Designing an antibody against a Vairimorpha cell apoptosis-related protein

Target sequence: MSNENKNDEILRQILDDRSYSSFGNLKHLNKDKFLKLQDMILEYYNTEHKRISYCEYLNIINKLEELTYKSEIRFKRKNDMFDLSDIE

Starting antibody Fv, numbered sequentially along each chain: VH: EVQLVESGGGLVQPGGSLRLSCAASGFTLSNYSMHWVRQAPGKGLEWVAYIKPSLGVIDYADSVKGRFTISADTSKNTAYLQMNSLRAEDTAVYYCSRGAGRRKFPTPLRYWGQGTLVTVSS VL: DIQMTQSPSSLSASVGDRVTITCRASQAISSYLAWYQQKPGKAPKLLIYAASKLLSGVPSRFSGSGSGTDFTLTISSLQPEDFATYYCQSYYEDYTFGQGTKVEIK

Structure prediction before any mutation:
């Protein structure tokens, strides 16, 4: 059994249907984000030892987006003379 | 300036199909949640669907599940609502709306278009 | 599914009155509650988010309070331009609007 299949079987069991469907959409839209989110979900599960509700899933997504946003800000400051002011 | 412009509304027979477009400007659409919200004549607001393309988050109201499909074309900065198997109760003004921020989901609905009217009638 | 119930469905008030609109969620939604204003023929406008946070540019006479299941929108001194329909909305997991409250000026 490949690691990808093993991880998918685990995620199917710990995510509710709504979360699992959303997670599967990401696989087709952005593979790199999909793999990062998968690691974050598994890490959360290994720490909390419980099934993940849709609310908890959305919190993990928010953490991923925050890391992505911080990386974009850090990259722009390193390569550009201009400050980022996009705070929404 | 953030702007949302809906188009594609019109008169359609029951059982028919229609595709709504939401052209966005002033922001990168794929980074934000995009929503469709409808309002039947003289009635309140009803949320229909959302998509956040950067994260693949998609969902629908039970009343439209299986009949409507939300999508986005990031190269055109445009969101779409494909409406199939239309019914009289789908008659409404359809608004496109953008979530308030890119770093959180769910978010409140910060920016709104002016709406496009869909009428489902024989 | 989360259901949102607003009270009252409509009200009449005079300029200068304090107006209170309530919104009740069928289950706890923490503070993931927004208030919108809609005038006839126009798109809704966001007024308040996170139950109590006033959007920049919204007059300070508008305020929101509550957490969990019970929420309130208050207009401290009603102005003629506040004639509109007001909607609460949960955005906890599902996006659900209340049925609206029509505020009419006497």
């Amino acid at each position: 059994m490949s690691n990808e299949n093993k991880n998918d079987e685990i995620l199917r069991q710990i995510l509710d249907d709504r979360s699992y469907s959303s997670f599967g959409n990401l696989k087709h839209l952005n593979k790199d984000k999909f793999l990062k989110l998968q690691d974050m979900i598994l890490e959360y599960y290994n720490t909390e030892h419980k099934r993940i509700s849709y609310c908890e899933y959305l919190n993990i997504i928010n953490k991923l987006e925050e890391l992505t946003y911080k990386s974009e800000i850090r990259f722009k400051r390193k390569n550009d003379m201009f400050d980022l002011s996009d705070i929404e | 300036e953030v702007q949302l412009v809906e188009s594609g509304g019109g008169l359609v027979q029951p059982g028919g199909s229609l595709r709504l477009s939401c052209a966005a400007s002033g922001f990168t659409l794929s980074n934000y949640s995009m929503h469709w919200v409808r309002q039947a004549p003289g009635k309140g607001l009803e949320w229909v669907a959302y998509i956040k393309p950067s994260l693949g988050v998609i969902d629908y109201a039970d009343s439209v599940k299986g009949r409507f499909t939300i999508s986005a074309d990031t190269s055109k900065n445009t969101a779409y609502l494909q409406m199939n198997s239309l019914r009289a109760e789908d008659t409404a003004v359809y608004y496109c709306s953008r979530g308030a921020g890119r770093r959180k989901f769910p978010t409140p609905l910060r920016y709104w278009g002016q709406g496009t009217l869909v009428t489902v009638s024989s | 599914d989360i259901q949102m119930t607003q009270s009252p469905s409509s009200l009449s008030a005079s300029v200068g009155d304090r107006v209170t609109i309530t919104c009740r969620a069928s289950q706890a939604i923490s503070s993931y509650l927004a208030w919108y204003q809609q005038k006839p023929g126009k798109a809704p406008k966001l007024l308040i988010y996170a139950a109590s946070k006033l959007l920049s540019g919204v007059p300070s006479r508008f305020s929101g309070s509550g957490s969990g299941t019970d929420f309130t929108l208050t207009i401290s001194s009603l102005q003629p331009e506040d004639f509109a329909t007001y909607y609460c909305q949960s955005y906890y997991e599902d996006y659900t609007f209340g049925q609206g409250t029509k505020v009419e000026i006497k």

All structures and outcomes here are computed rather than measured, and real binding may differ.

1. Problem: Heavy-chain L55, in CDR-H2, packs against target I61 and E65. What does L55Y do? Solution: It is predicted to improve binding and becomes the running best. The pose shifts, and the tyrosine adds packing against target L26, K33 and L64, a hydrogen bond to E65 and a backbone hydrogen bond to S22. A large ring with a polar tip probably suits this partly greasy, partly charged patch.

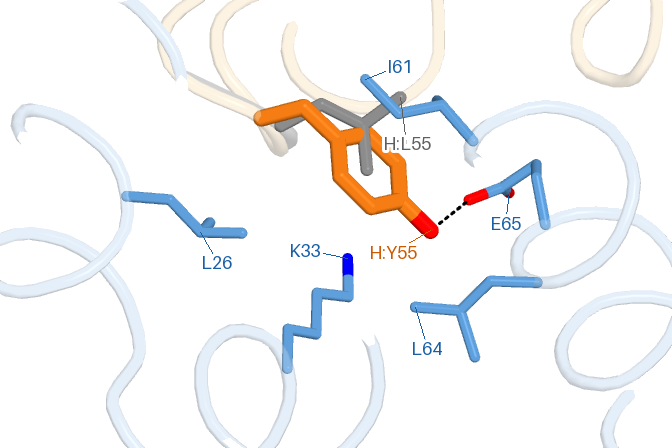
Heavy-chain L55Y with target L26, K33, I61, L64 and E65, showing the old side chain in gray, the new in orange and the target's residues in blue. Only one of the repeated predictions is pictured each time, with dashes for its possible hydrogen bonds; some don't hold up in repeat predictions, and the text doesn't count them.

2. Problem: Light-chain Y49, a framework residue, only grazes target E88. How does Y49P fare? Solution: Predicted binding is about the same, so the running best stands. The proline makes no lasting target contact, suggesting that the ring contributes little here.

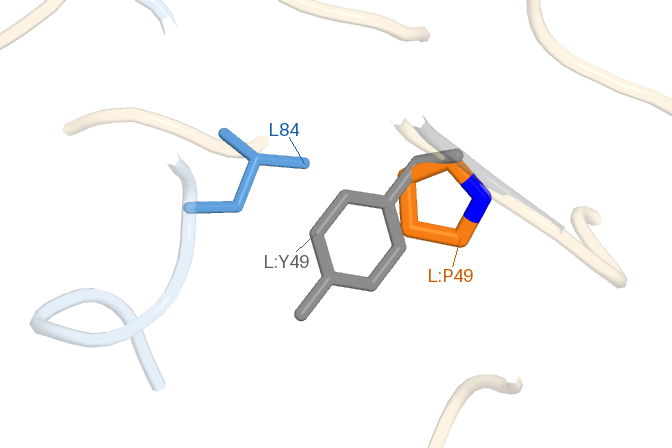
Light-chain Y49P near target L84, with the old binder laid onto the new pose.

3. Problem: Heavy-chain S54, in CDR-H2, brushes target L26 and K33. What follows from S54A? Solution: The mutant scores level with the running best and is not kept. Alanine brushes the same residues, so the serine hydroxyl seems dispensable.

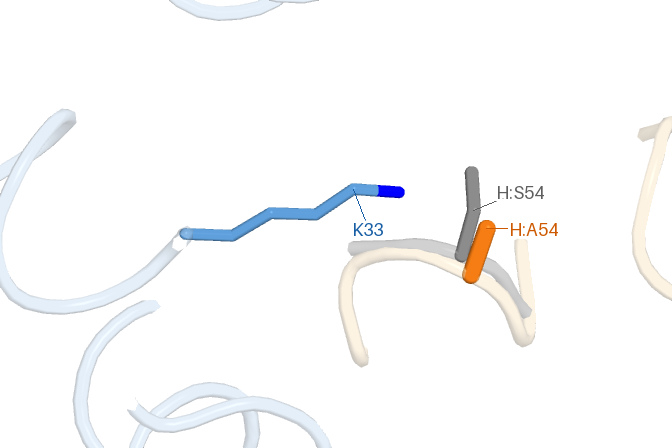
Heavy-chain S54A beside target K33.

4. Problem: Heavy-chain Y50, in CDR-H2, hydrogen-bonds to target Y54. What is the effect of Y50D? Solution: It is expected to reduce affinity and is dropped. The aspartate has no steady contact, probably because it is too short. In the shifted pose, heavy-chain V57 and D59 engage target Y54 instead, while heavy-chain R103 loses its packing on target Y69.

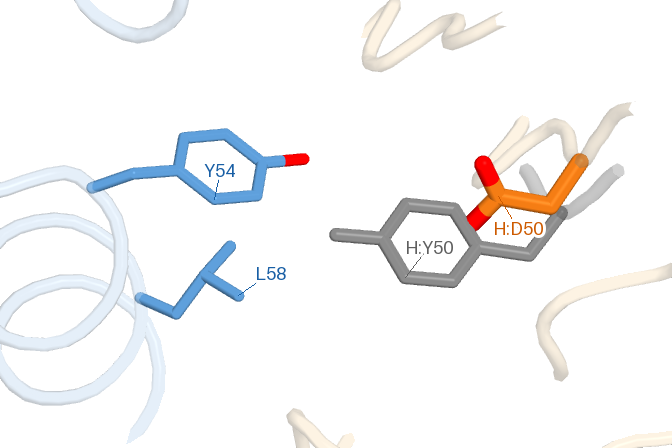
Heavy-chain Y50D with target Y54 and L58.

5. Problem: Heavy-chain S54 lies at the fringe of target L26 and K33. How does the long, charged replacement S54R compare? Solution: Expected affinity is essentially unchanged, and serine stays. The arginine packs against target K33 and forms a salt bridge with E65, yet gains nothing overall. The nearby positive charge of K33 may offset the attraction.

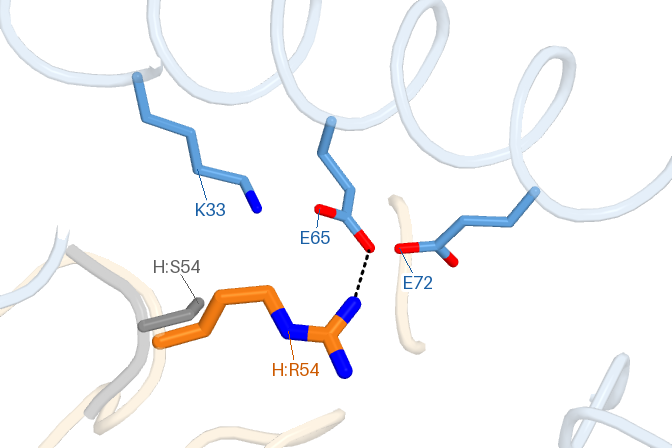
Heavy-chain S54R with target K33, E65 and E72.

6. Problem: Heavy-chain K104, in CDR-H3, makes only slight contact with target N62. What happens with K104P? Solution: The mutant scores far below the running best and is discarded. No reliable pose emerges, so its contacts cannot be read. Proline restricts the backbone and removes its amide hydrogen, which may distort the loop.

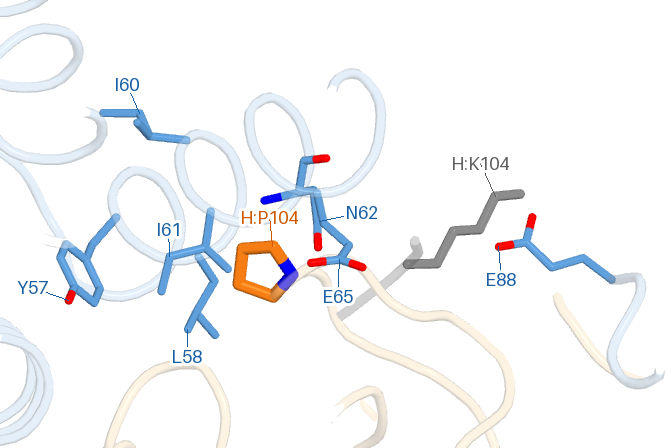
Heavy-chain K104P laid onto the earlier design's pose, near target L58, I61, N62 and E65.

7. Problem: Heavy-chain F105, in CDR-H3, packs against target L58, and its backbone hydrogen-bonds to N62. What does F105Q change? Solution: It is predicted to diminish binding sharply and is set aside. The glutamine rests against target N62 but keeps neither original interaction, and light-chain E93 loses contacts with target R18 and Y54. A polar amide is probably a poor substitute for a ring covering leucine.

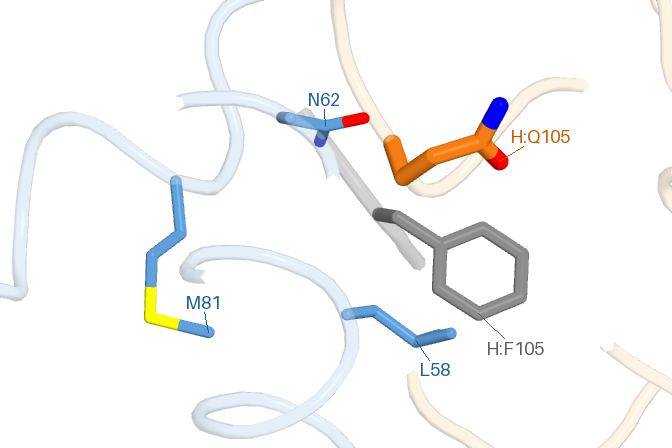
Heavy-chain F105Q with target L58, N62 and M81.

8. Problem: Heavy-chain P53, in CDR-H2, scarcely reaches target L29. Where does P53I leave the design? Solution: This replacement is expected to enhance affinity and joins Y55 in the running best. The isoleucine packs against target L29, and light-chain Y49 now packs against target E88. Hydrophobic contact may help, as may freeing the backbone from proline.

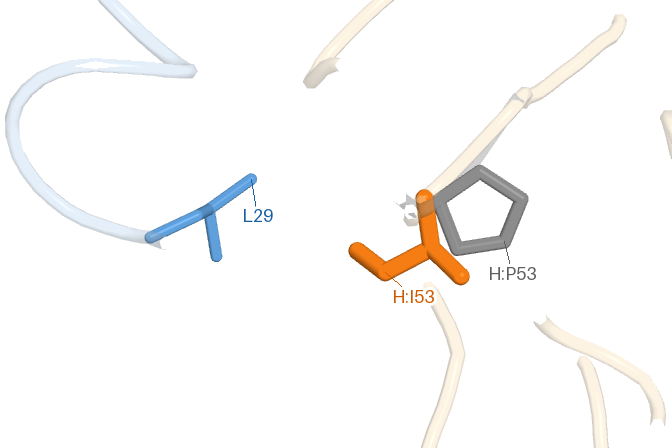
Heavy-chain P53I beside target L29.

9. Problem: Heavy-chain K104 still just skims target N62. What comes of K104S? Solution: Predicted binding holds steady, and lysine is retained. Serine skims the same residue. Since length and charge seem unimportant here, the earlier proline result probably reflects its effect on the backbone.

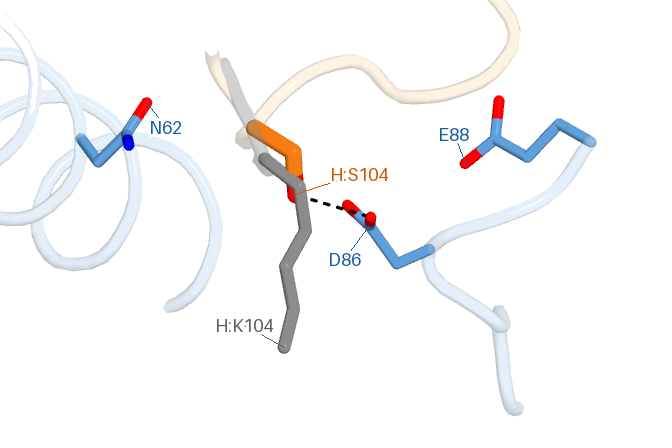
Heavy-chain K104S with target N62, D86 and E88.

10. Problem: Heavy-chain R103, in CDR-H3, forms salt bridges with target E66 and D86 and packs against Y69. How does R103L perform? Solution: It is predicted to boost binding and is carried into the running best. Leucine gives up the salt bridges and packs against target E65 and Y69. Exposed charge pairs compete with water and often yield little, so compact nonpolar packing may be worth more here.

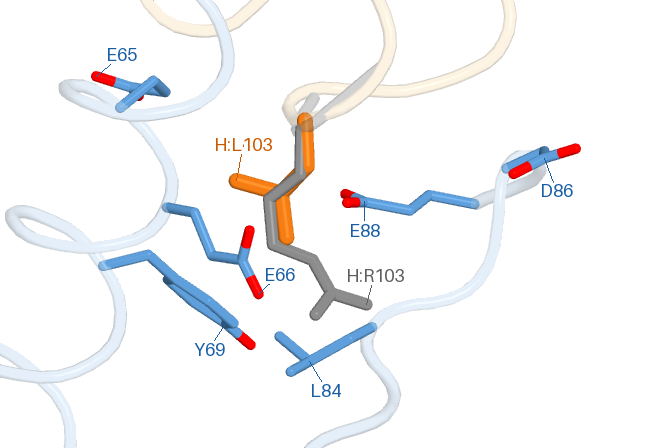
Heavy-chain R103L with target E65, E66, Y69 and D86.

11. Problem: Light-chain Y92, in CDR-L3, packs against target C55. What does Y92M bring? Solution: The mutant scores below the running best, so tyrosine remains. Methionine holds no steady contact, and light-chain E93 loses its hydrogen bond to the target C55 backbone. The rigid ring may both cover the cysteine and steady its own loop.

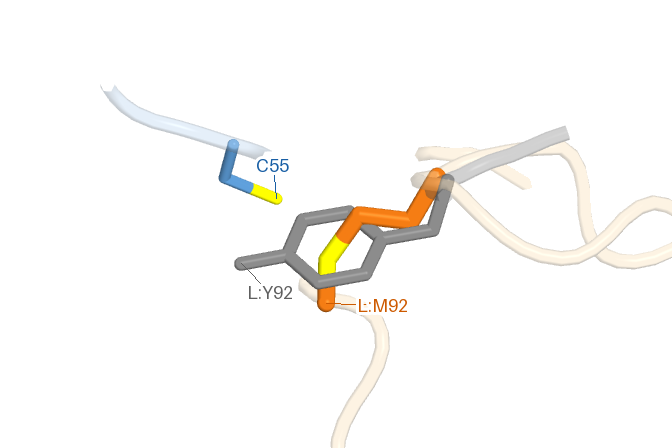
Light-chain Y92M beside target C55.

12. Problem: Heavy-chain Y55 packs against target K33, I61, L64 and E65, with hydrogen bonds to S22 and E65. With I53 and L103 in place, what does the reversion Y55L do? Solution: It is predicted to impair binding and is not adopted. Leucine keeps the backbone bond to target S22 and packs against I61 and E65, but loses the rest, and heavy-chain R102 also lets go of target E65. This supports the inference that tyrosine's reach and hydroxyl matter.

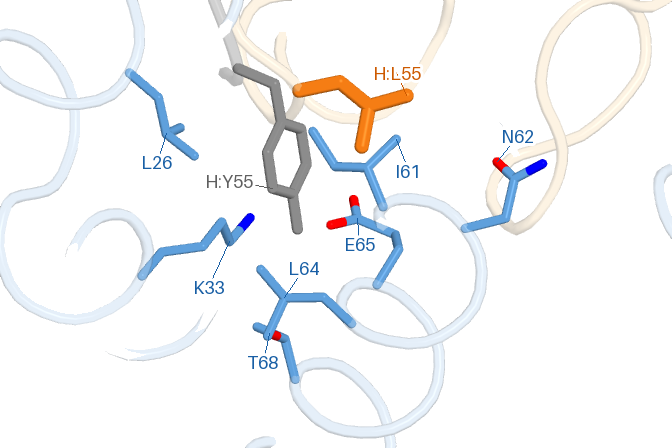
Heavy-chain Y55L with target K33, I61, L64 and E65.

13. Problem: Heavy-chain S54 remains in light contact with target L26 and K33. What if S54G removes its side chain? Solution: The mutant scores on a par with the running best, which stays. Glycine makes the same faint contacts. With alanine and arginine also neutral, this position appears tolerant.

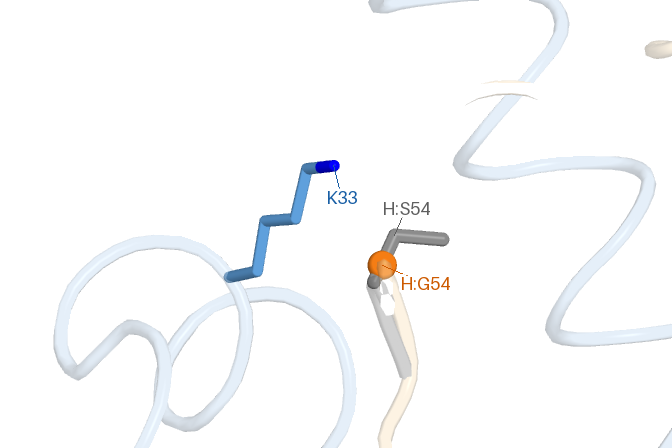
Heavy-chain S54G beside target K33.

14. Problem: Heavy-chain R98, at the base of CDR-H3, has no steady target contact. What results from R98L? Solution: It is expected to reduce affinity greatly and is left behind. The leucine grazes target L84, and heavy-chain I53 loses its packing on target L29. These contacts hardly explain so large a drop, but an arginine here often supports the shape of CDR-H3.

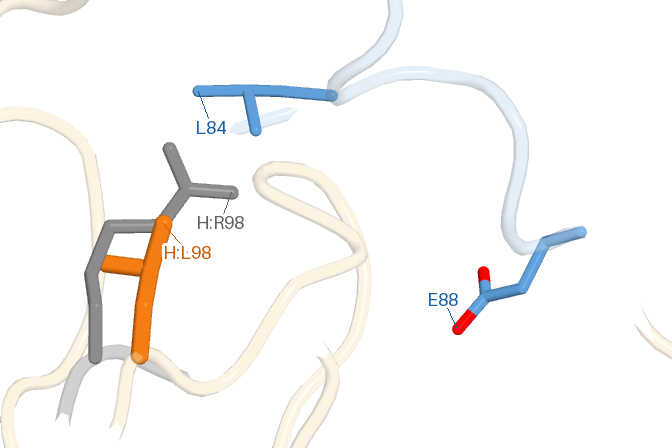
Heavy-chain R98L with target L84 and E88.

15. Problem: Heavy-chain Y111, at the other end of CDR-H3, also lacks a lasting target contact. What does removing its hydroxyl with Y111F do? Solution: The replacement is predicted to diminish binding, and tyrosine is kept. Phenylalanine makes no steady contact either, but heavy-chain P106 stops packing against target L58. The effect is probably indirect, through the loop's position.

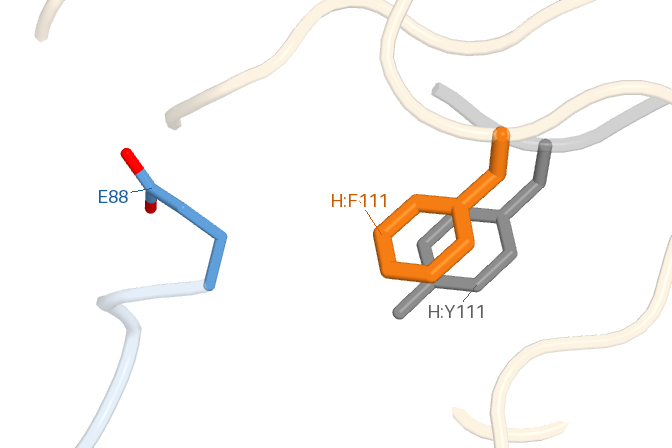
Heavy-chain Y111F with target E88.

16. Problem: Heavy-chain I53 packs against target L29. How does I53R compare? Solution: Expected affinity is much the same, so isoleucine stays. Arginine makes only glancing contact with target L29. The earlier gain at this position may therefore owe more to removing proline than to hydrophobic packing.

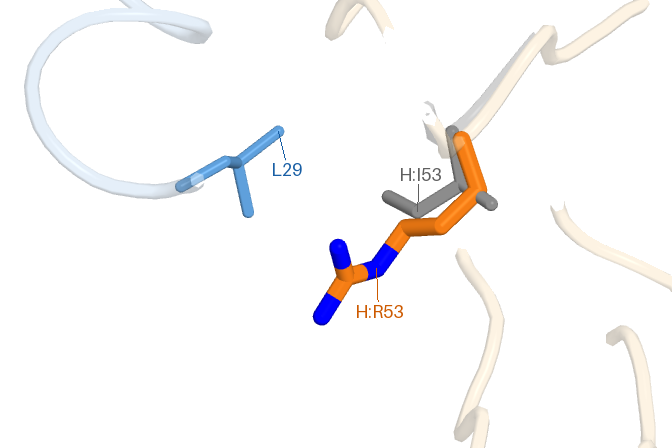
Heavy-chain I53R beside target L29.

The best design overall carries the heavy-chain replacements P53I, L55Y and R103L. It scores far above the starting antibody, and its interface is predicted with confidence.

Final sequence: VH: EVQLVESGGGLVQPGGSLRLSCAASGFTLSNYSMHWVRQAPGKGLEWVAYIKISYGVIDYADSVKGRFTISADTSKNTAYLQMNSLRAEDTAVYYCSRGAGRLKFPTPLRYWGQGTLVTVSS VL: DIQMTQSPSSLSASVGDRVTITCRASQAISSYLAWYQQKPGKAPKLLIYAASKLLSGVPSRFSGSGSGTDFTLTISSLQPEDFATYYCQSYYEDYTFGQGTKVEIK

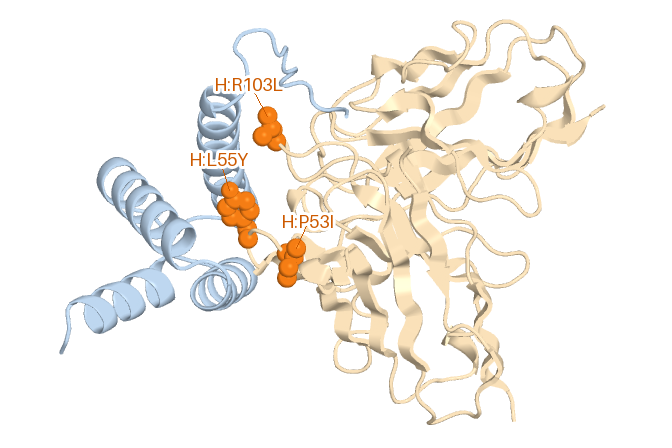
The whole final complex, with the target in pale blue, the binder in pale orange and side chains that differ from the start as orange spheres.

The predictions favor aromatic side chains on this largely helical site: tyrosine at heavy-chain 55 against target K33, I61, L64 and E65, phenylalanine at heavy-chain 105 over target L58, tyrosine at heavy-chain 50 to reach target Y54, and tyrosine at light-chain 92 on target C55. They prefer leucine to arginine at heavy-chain 103, beside target Y69. At heavy-chain 53, isoleucine is preferred to proline, and arginine does about as well.

Charge pairs complete the modelled interface, though no replacement tests them directly: heavy-chain R102 meets target E65 and E72, while heavy-chain D59 and light-chain E93 and D94 meet target R18. Heavy-chain 54 and light-chain 49 tolerate the changes tried, and heavy-chain 104 accepts serine. The predictions argue against proline at heavy-chain 104, against trading the contacting rings for smaller or more flexible side chains, and against disturbing heavy-chain R98 or Y111, which seem to matter without gripping the target.